Reading an interface: a nanobody against a cupin domain protein

What makes one binder better than another against the same target? The target here is a cupin domain-containing protein from Niallia taxi, and the sequence used may be one domain of it. The binder is a nanobody of 116 residues, numbered sequentially along the chain rather than by an antibody scheme. All the structures, and every change in binding described here, come from computation and not from experiment.

Target sequence: MLNIKELLKVTPINGRKYCEFLRENSMSLGIYTLGEKDLDEQLPHSEDEVYIILEGEALINIDGENKAVKEGDVIFVPAFTPHFFTRINGIFKTLVIFSPAEYTNQK

Starting design, the first reference: EVQLQASGGGLVQAGGSLRLSCAASRSTYKRIRRGWYRQAPGKQRELVASIIDDGTTLYPDSVKGRFAISRDNAENTVYLQMNSLKPEDTAVYYCNTAVGLALQFWGQGTQVTVSS

The two are predicted to dock like this:
Amino acid sequence: MLNIKELLKVTPINGRKYCEFLRENSMSLGIYTLGEKDLDEQLPHSEDEVYIILEGEALINIDGENKAVKEGDVIFVPAFTPHFFTRINGIFKTLVIFSPAEYTNQK
Amino acid sequence: EVQLQASGGGLVQAGGSLRLSCAASRSTYKRIRRGWYRQAPGKQRELVASIIDDGTTLYPDSVKGRFAISRDNAENTVYLQMNSLKPEDTAVYYCNTAVGLALQFWGQGTQVTVSS
Repeated sequence: MLNIKELLKVTPINGRKYCEFLRENSMSLGIYTLGEKDLDEQLPHSEDEVYIILEGEALINIDGENKAVKEGDVIFVPAFTPHFFTRINGIFKTLVIFSPAEYTNQK
Repeated sequence: EVQLQASGGGLVQAGGSLRLSCAASRSTYKRIRRGWYRQAPGKQRELVASIIDDGTTLYPDSVKGRFAISRDNAENTVYLQMNSLKPEDTAVYYCNTAVGLALQFWGQGTQVTVSS
């Protein structure tokens, strides 16, 4: 059994912004953390994904359109859809859910 | 498993140049990002350059205009050209290959030392 509040205490180190904490064939989950000066370098994922904003505020750009997001928001991003976070205020943390597990459809 | 081998570090005077190389083993992963990171003593590892499949590059302001990432797909190798080096660029430099958010492969570091 895992606890989100305990997972949020883990600070990114060694350039790693994403901490995957669960991986099954059907899904994977992790915590993605961005600071104000971070560049969100992600490519379109091959799996459907859901963001659940746990801390902070940002804009998400989805396929060219910006939307404001904040703690408590739930965002669905279909597979192969370009997206990135920008305009980060302070520290931004989001739960990320992939279905199926991230990079399953890469191969 | 992607294996990465970095080379090209060394000692250089301020204002000088170095070129780092990172050869990668072959893999079937698509939508990959290749990059260079650095870590100075007592600091967190930070991005200095990345390149994605379509050739798009990304640099933090601290190195923009001085560093250039490039790749040779036939050799599965990325390069970091570092120009106008400053003592502040002194660090261990690591190359990286990332597949999505979770899957990351790292080379061993190569020391770059810039003397004043």

How does this design sit? In the model, its third loop (CDR3) does much of the work. Leu101 lies against the target's Tyr18, Tyr32, Gln42, His45 and Phe98, Ala102 rests on Tyr18 and Glu20, and both use their backbones to hydrogen-bond Glu102. Val99 meets Gln106 and Leu103 meets Tyr103. From CDR1, Arg31 covers Phe80 and Arg33 forms a salt bridge with Glu41. From CDR2, Ile52 touches Leu43 and Leu58 touches Leu39 and Glu41. In what follows, S50T means that the binder's Ser50 becomes Thr, and each trial starts from the best design so far.

What happens if S50T in CDR2 is paired with A102Y in CDR3? Predicted affinity decreases, so the reference stays. Ser50 only grazes the target's Glu41, whereas Ala102 sits on Tyr18 and Glu20. The model places neither new side chain with confidence. Tyr is far larger than Ala, which may be too much for this spot, though the pair cannot be separated.

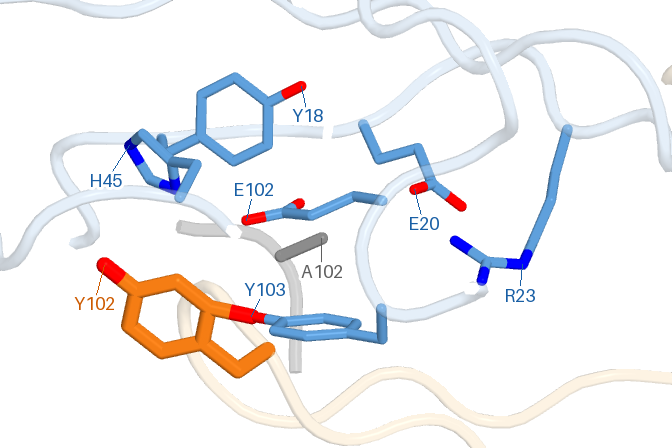
Mutation A102Y near target residues Tyr18, Glu20 and Glu102, with the old side chain gray, the new one orange and the target blue. Throughout, dashed lines are the polar contacts of just the one model drawn; only those that persist from model to model count as bonds in the text.

What does a side chain do where there was none, as in G100S in CDR3? It is predicted to bind more tightly, and Ser100 joins the reference. Gly100 had only a faint touch on the target's His45 and Glu102. Ser100 hydrogen-bonds Glu102 and lies against both Glu102 and Tyr103. Elsewhere, Arg33 now reaches Leu43, and the backbone of Val99 bonds Gln106. The added contact surface probably helps.

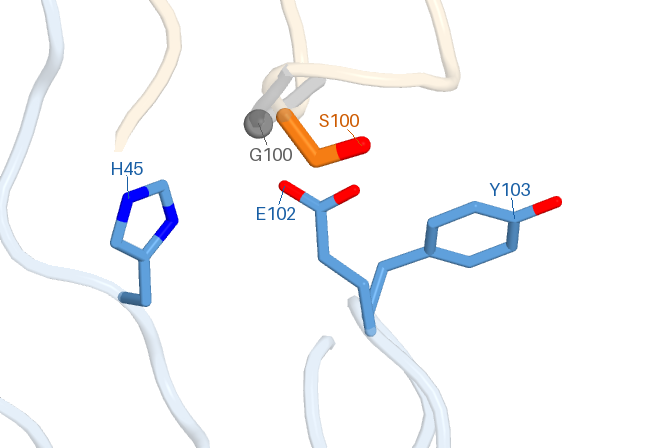
Mutation G100S beside target residues His45, Glu102 and Tyr103.

Is that hydroxyl needed, or would S100A do? Predicted affinity is higher again, and Ala100 replaces Ser100 in the reference. The hydrogen bond to Glu102 goes, as does one from Lys30 to the backbone of Lys107, while the contact with Glu102 and Tyr103 remains. The contacts alone do not explain a gain; perhaps a small nonpolar side chain simply suits this place better than a polar one.

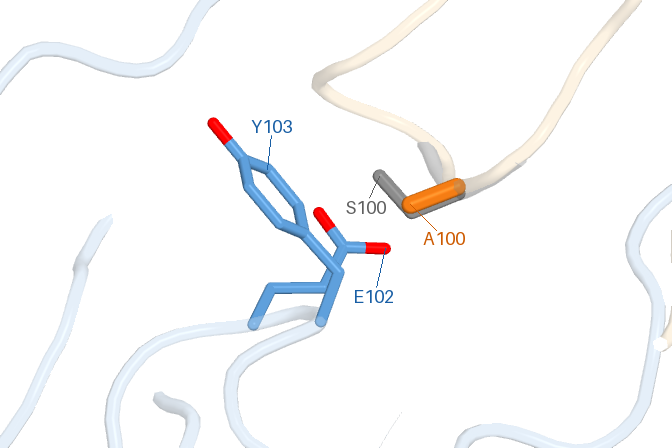
Mutation S100A beside target residues Glu102 and Tyr103.

Now two at once: how does the design respond to Y29R in CDR1 with L101Y in CDR3? The pair is predicted to impair binding severely, and the reference is unchanged. Tyr29 had rested on the target's Lys107, and Leu101 on Tyr18, Tyr32, His45 and Phe98. Neither replacement is placed reliably. Arg29 would bring positive charge towards Lys107, a plausible problem, but the trial cannot say which mutation does the harm.

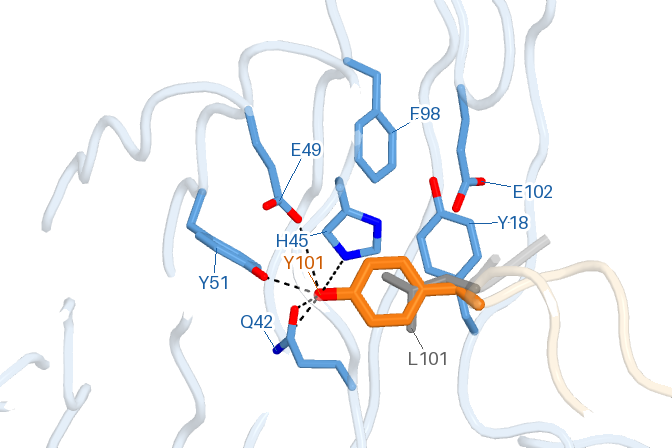
Mutation L101Y among target residues Tyr18, His45, Glu49 and Phe98.

Suppose I32F in CDR1 is combined with A102R in CDR3. What then? There is a large predicted loss, and neither is kept. Ile32 makes only slight contact with Leu43 and Gln106, while Ala102 is close against Tyr18 and Glu20. The model has no trustworthy position for either new residue. Arg, like Tyr before it, is much bulkier than Ala, and that may be the difficulty at 102; the part played by Phe32 stays open.

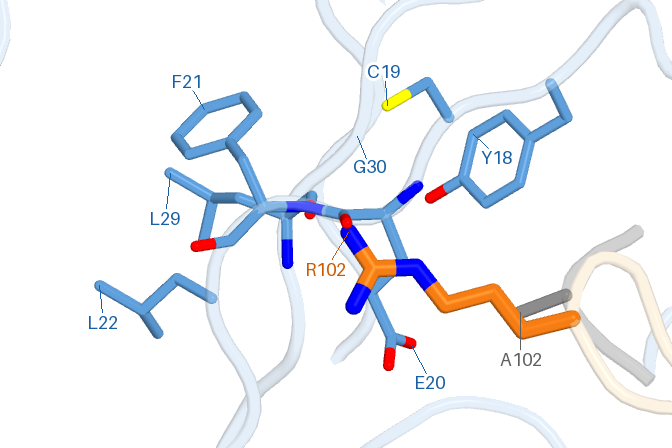
Mutation A102R, laid onto the earlier design's pose, near target residues Tyr18, Glu20 and Phe21.

Can a shorter polar residue stand in for a long charged one, as in R31N in CDR1? The variant is predicted to bind far more weakly, so Arg31 stays. Its side chain had hydrogen-bonded the backbone of the target's Pro44 and covered Phe80. Asn31 has no dependable placement. It is shorter and uncharged, so it probably cannot span the same ground.

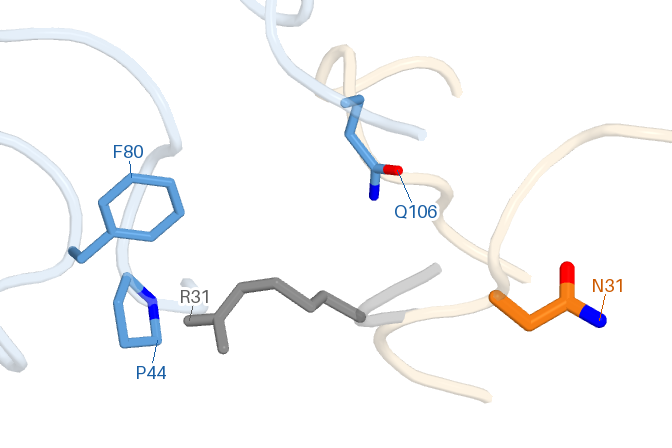
Mutation R31N, laid onto the earlier design's pose, near target residues Pro44, Phe80 and Gln106.

Tyr29 changed earlier only in company. What does Y29L do alone? Predicted affinity falls sharply, and the reference keeps its Tyr. That residue lies against the target's Lys107, and the model cannot settle where Leu29 would go. Leu is greasy but not aromatic, which suggests that the ring itself matters beside this Lys.

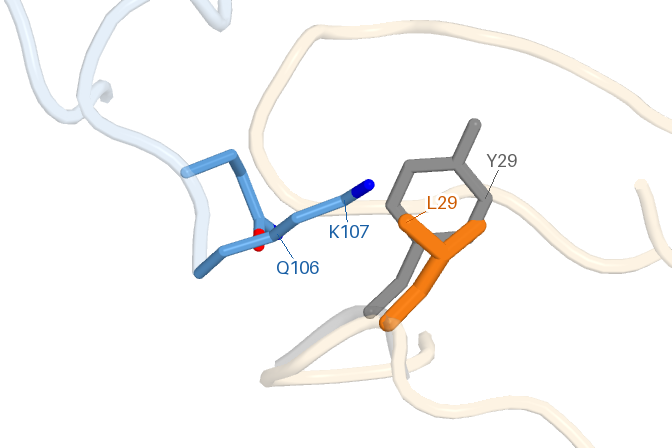
Mutation Y29L, laid onto the earlier design's pose, near target residues Gln106 and Lys107.

How much does the shape of a greasy side chain count in L58I, in CDR2? Predicted affinity is essentially unchanged, and the reference keeps Leu58. Leu58 touches the target's Leu39 and Glu41; Ile58 keeps only a light brush with Leu39. The two side chains are equally nonpolar and similar in size, which may be why so little changes.

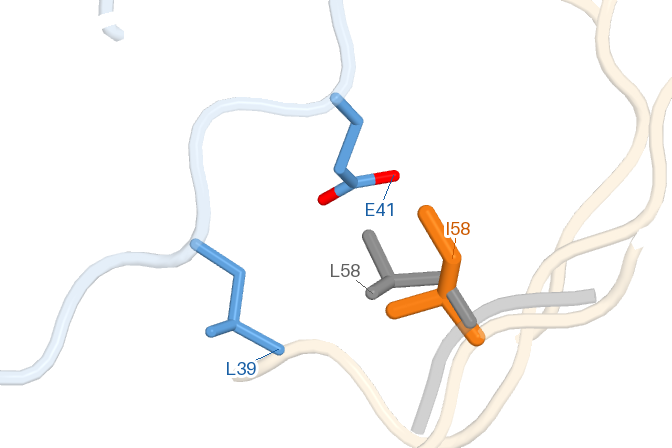
Mutation L58I beside target residues Leu39 and Glu41.

What if two nonpolar residues give way to polar ones, I52Y in CDR2 and L101K in CDR3? Together they are predicted to improve binding, and both enter the reference. Ile52 had touched Leu43; Tyr52 keeps that contact, adds Glu41 and hydrogen-bonds its backbone. Leu101 had lain among Tyr18, Tyr32, His45 and Phe98. Lys101 keeps the two tyrosines, forms a salt bridge with Glu49, hydrogen-bonds Gln42 and Tyr51, and retains the backbone bond to Glu102. Ser50 also gains a hydrogen bond to Glu41. Lys is positive and Glu49 negative, a likely source of help, but the credit belongs to the pair.

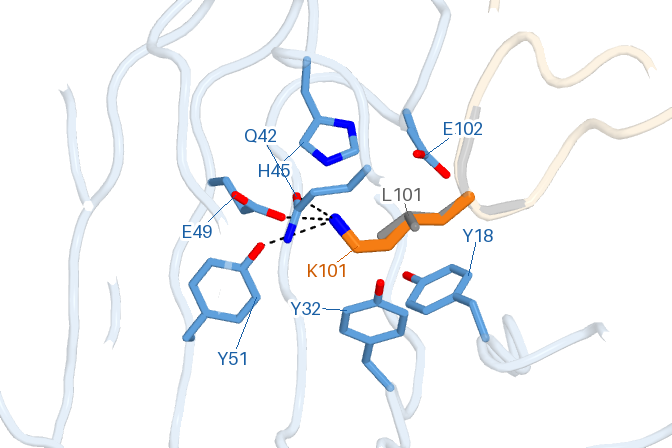
Mutation L101K among target residues Tyr18, Gln42, Glu49 and Tyr51.

And if S50P in CDR2 comes with A102S in CDR3? Predicted affinity increases, and both are carried forward. Ser50 gives up its hydrogen bond to Glu41, but Pro50 lies against that residue. Ser102 keeps Ala102's contacts with Tyr18 and Glu20, and its side chain adds hydrogen bonds to Glu20 and Glu102. Lys30 settles onto Gln106 and Gln44 bonds the backbone of Asn14, while Arg33 loses its salt bridge with Glu41 and Leu58 its touch there. Ser is small and polar, so it plausibly fits where larger residues did not, though the pair shares the gain.

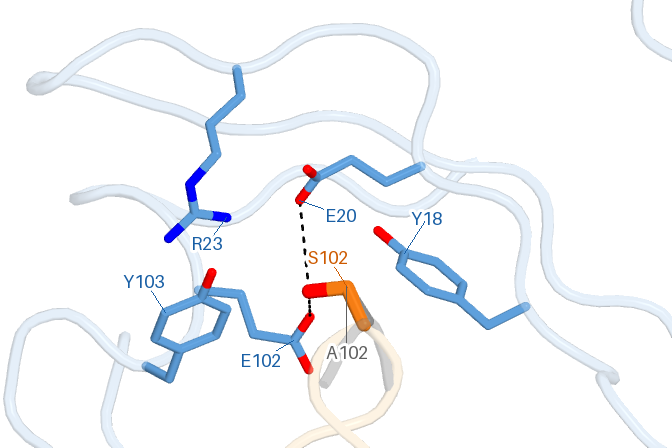
Mutation A102S near target residues Tyr18, Glu20 and Glu102.

What follows from I32W in CDR1 together with Y52F in CDR2? A steep predicted drop, which leaves the reference as it was. Ile32 barely meets the target's Leu43, and Tyr52 both touches Leu43 and hydrogen-bonds the backbone of Glu41. Neither new side chain is modelled with confidence. Phe has no hydroxyl and so cannot replace that bond, but Trp's bulk may matter as much.

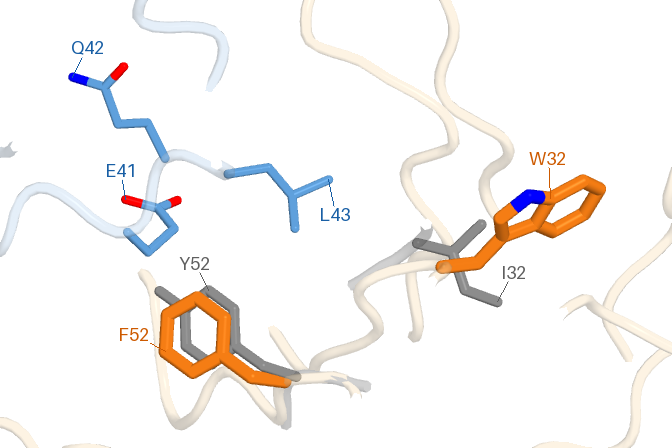
Mutations Y52F and I32W, laid onto the earlier design's pose, near target residues Glu41, Gln42 and Leu43.

Return to CDR1: what is left of the contact if Tyr29 is cut back by Y29A? The model predicts much weaker binding, and Tyr29 remains. In the current reference it lies against both Gln106 and Lys107. Ala29 cannot be positioned with any certainty. It lacks the ring and most of the bulk, so it presumably leaves that surface uncovered.

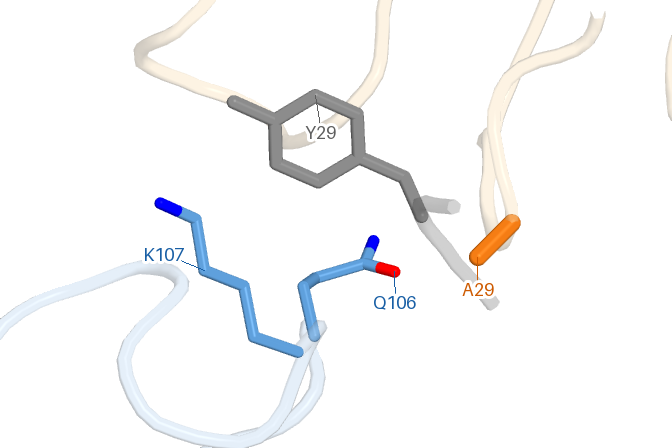
Mutation Y29A, laid onto the earlier design's pose, near target residues Gln106 and Lys107.

Pro50 sits against an acidic residue, so what does a basic one do there, in P50K? Binding is predicted to be far weaker, and Pro50 stays. Lys50 does form a salt bridge with the target's Glu41 and still touches it. Yet Arg33 loses both its contact with Glu41 and its hydrogen bond to that residue's backbone, and the backbone of Arg31 loses Gln106. Perhaps two positive side chains compete for one Glu.

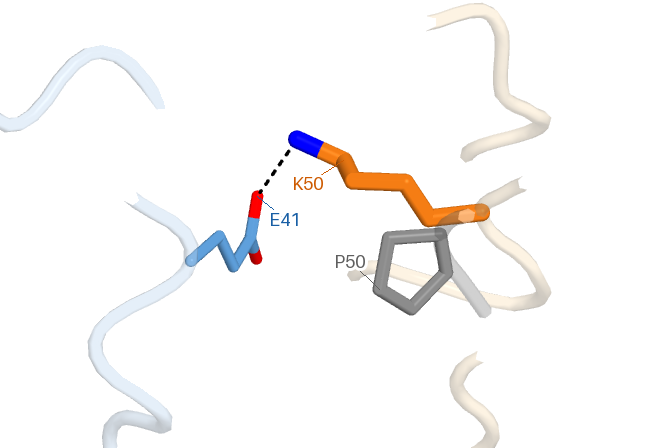
Mutation P50K beside target residue Glu41.

What about R31H in CDR1 with S102R in CDR3? Predicted affinity is much lower, and neither is adopted. Arg31 covers Phe80 and its backbone bonds Gln106; Ser102 touches Tyr18 and Glu20 and hydrogen-bonds Glu20 and Glu102. Both replacements lack a reliable position. Arg's size may again be a burden at 102, but His31 could be equally to blame.

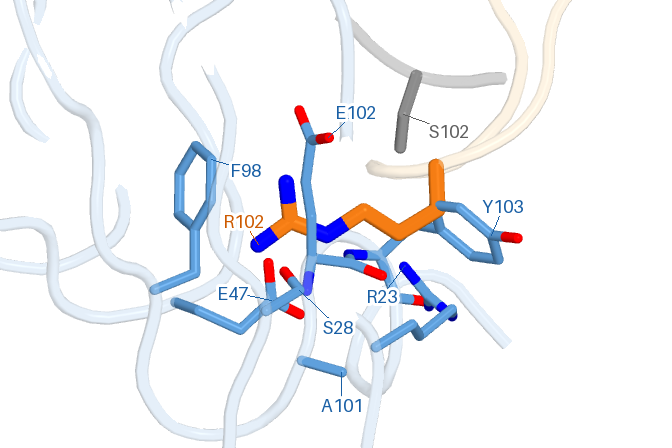
Mutation S102R, laid onto the earlier design's pose, near target residues Arg23, Glu102 and Tyr103.

Does the reference still need Lys101, if K101L comes with I32Y? The pair brings a large predicted loss, and the reference holds. Tyr32 meets Leu43 as faintly as Ile32 did. Leu101 reaches Tyr18, Tyr32 and His45 and keeps the backbone bond to Glu102, but it loses Glu49, Gln42 and Tyr51. Arg31 also leaves Phe80. An uncharged side chain cannot pair with Glu49, a likely part of the cost, though Tyr32 is not cleared.

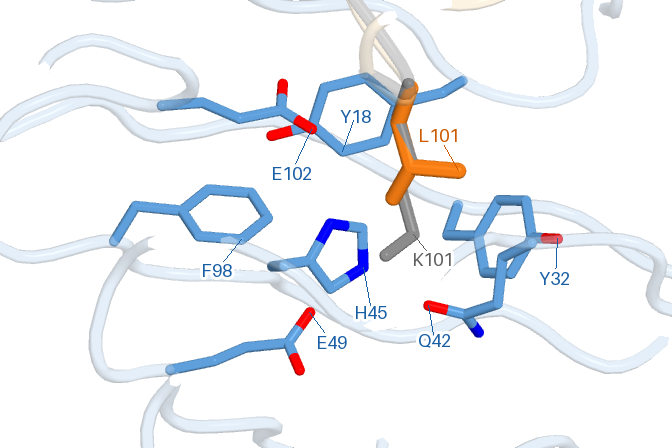
Mutation K101L among target residues Tyr18, Gln42, His45 and Glu49.

Could Gln, nearly as long as Arg but neutral, serve at position 31, as in R31Q? The prediction is markedly weaker binding, so Arg31 remains. It had covered Phe80, with its backbone bonded to Gln106, and no confident placement emerges for Gln31. Since Gln is polar and fairly long, the missing positive charge is a reasonable suspect.

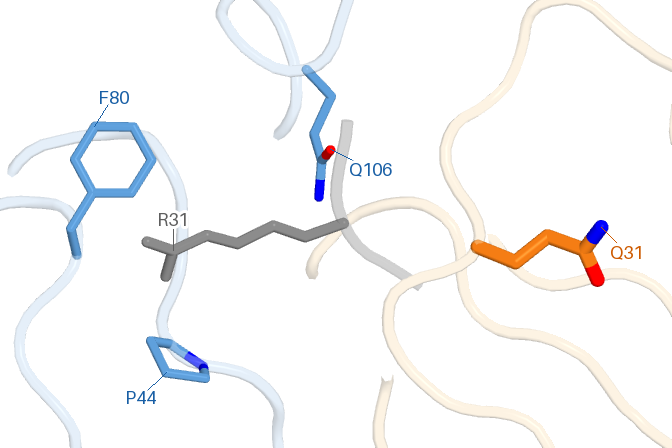
Mutation R31Q, laid onto the earlier design's pose, near target residues Pro44, Phe80 and Gln106.

What if K101L is joined instead by Y52A in CDR2? Predicted affinity drops heavily, and the reference stands. Ala52 only skims Leu43 and loses the bond to the backbone of Glu41. Leu101 again gives up Glu49, Gln42 and Tyr51. Arg33 regains a salt bridge with Glu41, but Lys30 and Arg31 lose contacts with Gln106, and Gln39 loses Asn14. Both mutations remove polar contacts, so the loss may well be shared.

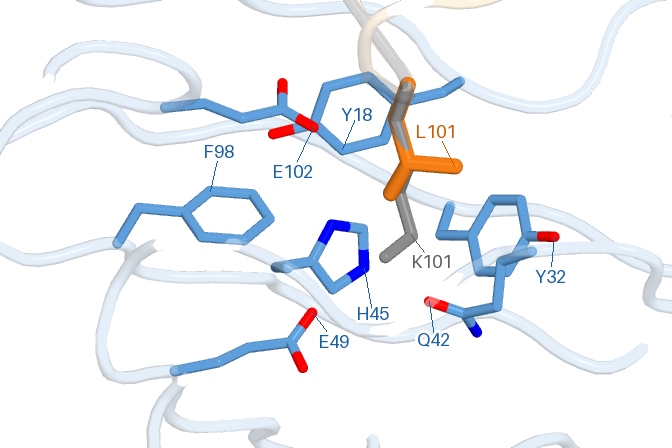
Mutation K101L, from the trial with Y52A, among target residues Tyr18, Gln42, Glu49 and Glu102.

Is the side chain of Ser102 doing anything, or would S102G serve? The change is predicted to weaken binding greatly, and Ser102 is kept. Gly102 retains only the backbone bond to Glu102; the contacts with Tyr18 and Glu20 and the side-chain hydrogen bonds to Glu20 and Glu102 vanish. The whole pose shifts, and Arg31 loses Phe80, Gln44 loses Asn14 and Pro50 loses Glu41. With no side chain, Gly probably cannot anchor this stretch.

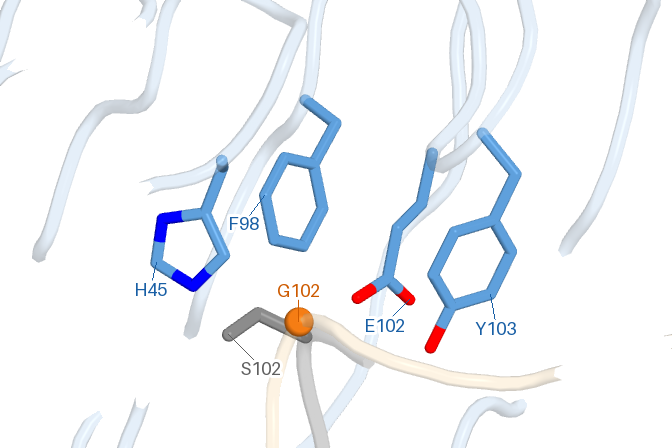
Mutation S102G, with the old binder laid onto the new pose, near target residues His45, Phe98 and Glu102.

Which design is best overall? It is the one carrying S50P, I52Y, G100A, L101K and A102S relative to the start, and its predicted affinity is far higher than the starting design's. The model's confidence in its interface is only moderate.

Best design: EVQLQASGGGLVQAGGSLRLSCAASRSTYKRIRRGWYRQAPGKQRELVAPIYDDGTTLYPDSVKGRFAISRDNAENTVYLQMNSLKPEDTAVYYCNTAVAKSLQFWGQGTQVTVSS

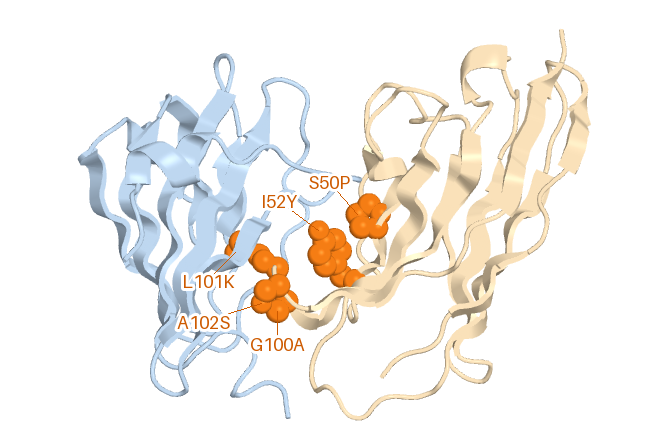
The whole final complex, with the target pale blue, the binder pale orange and the side chains that differ from the start as orange spheres.

So what does this target want from a binder? At 101, the predictions favor a Lys that can reach Glu49, Gln42 and Tyr51. Leu there coincides with heavy losses twice, each time beside another mutation. At 102 they favor a small side chain able to hydrogen-bond Glu20 and Glu102: Gly alone is costly, and the designs with Tyr or Arg there also do poorly, though always with a partner. At 100, a small nonpolar Ala against Glu102 and Tyr103 is enough, and a hydrogen bond is not required.

In CDR1, the predictions favor an aromatic Tyr29 by Gln106 and Lys107, since Leu and Ala each fail alone, and a long, charged Arg31 over Phe80, since Asn and Gln do too. Larger aromatics at 32 appear only in losing pairs, so their own effect is unknown. In CDR2, Tyr52 looks useful for touching Leu43 and bonding the backbone of Glu41, although no trial isolates it. Pro50 is favored over Lys, a warning that a new salt bridge with Glu41 does not pay if it disturbs Arg33. Position 58 accepts Leu or Ile about equally. Above all, the predictions favor matching charge to Glu49, keeping position 102 small but not bare, and leaving the CDR1 anchors alone.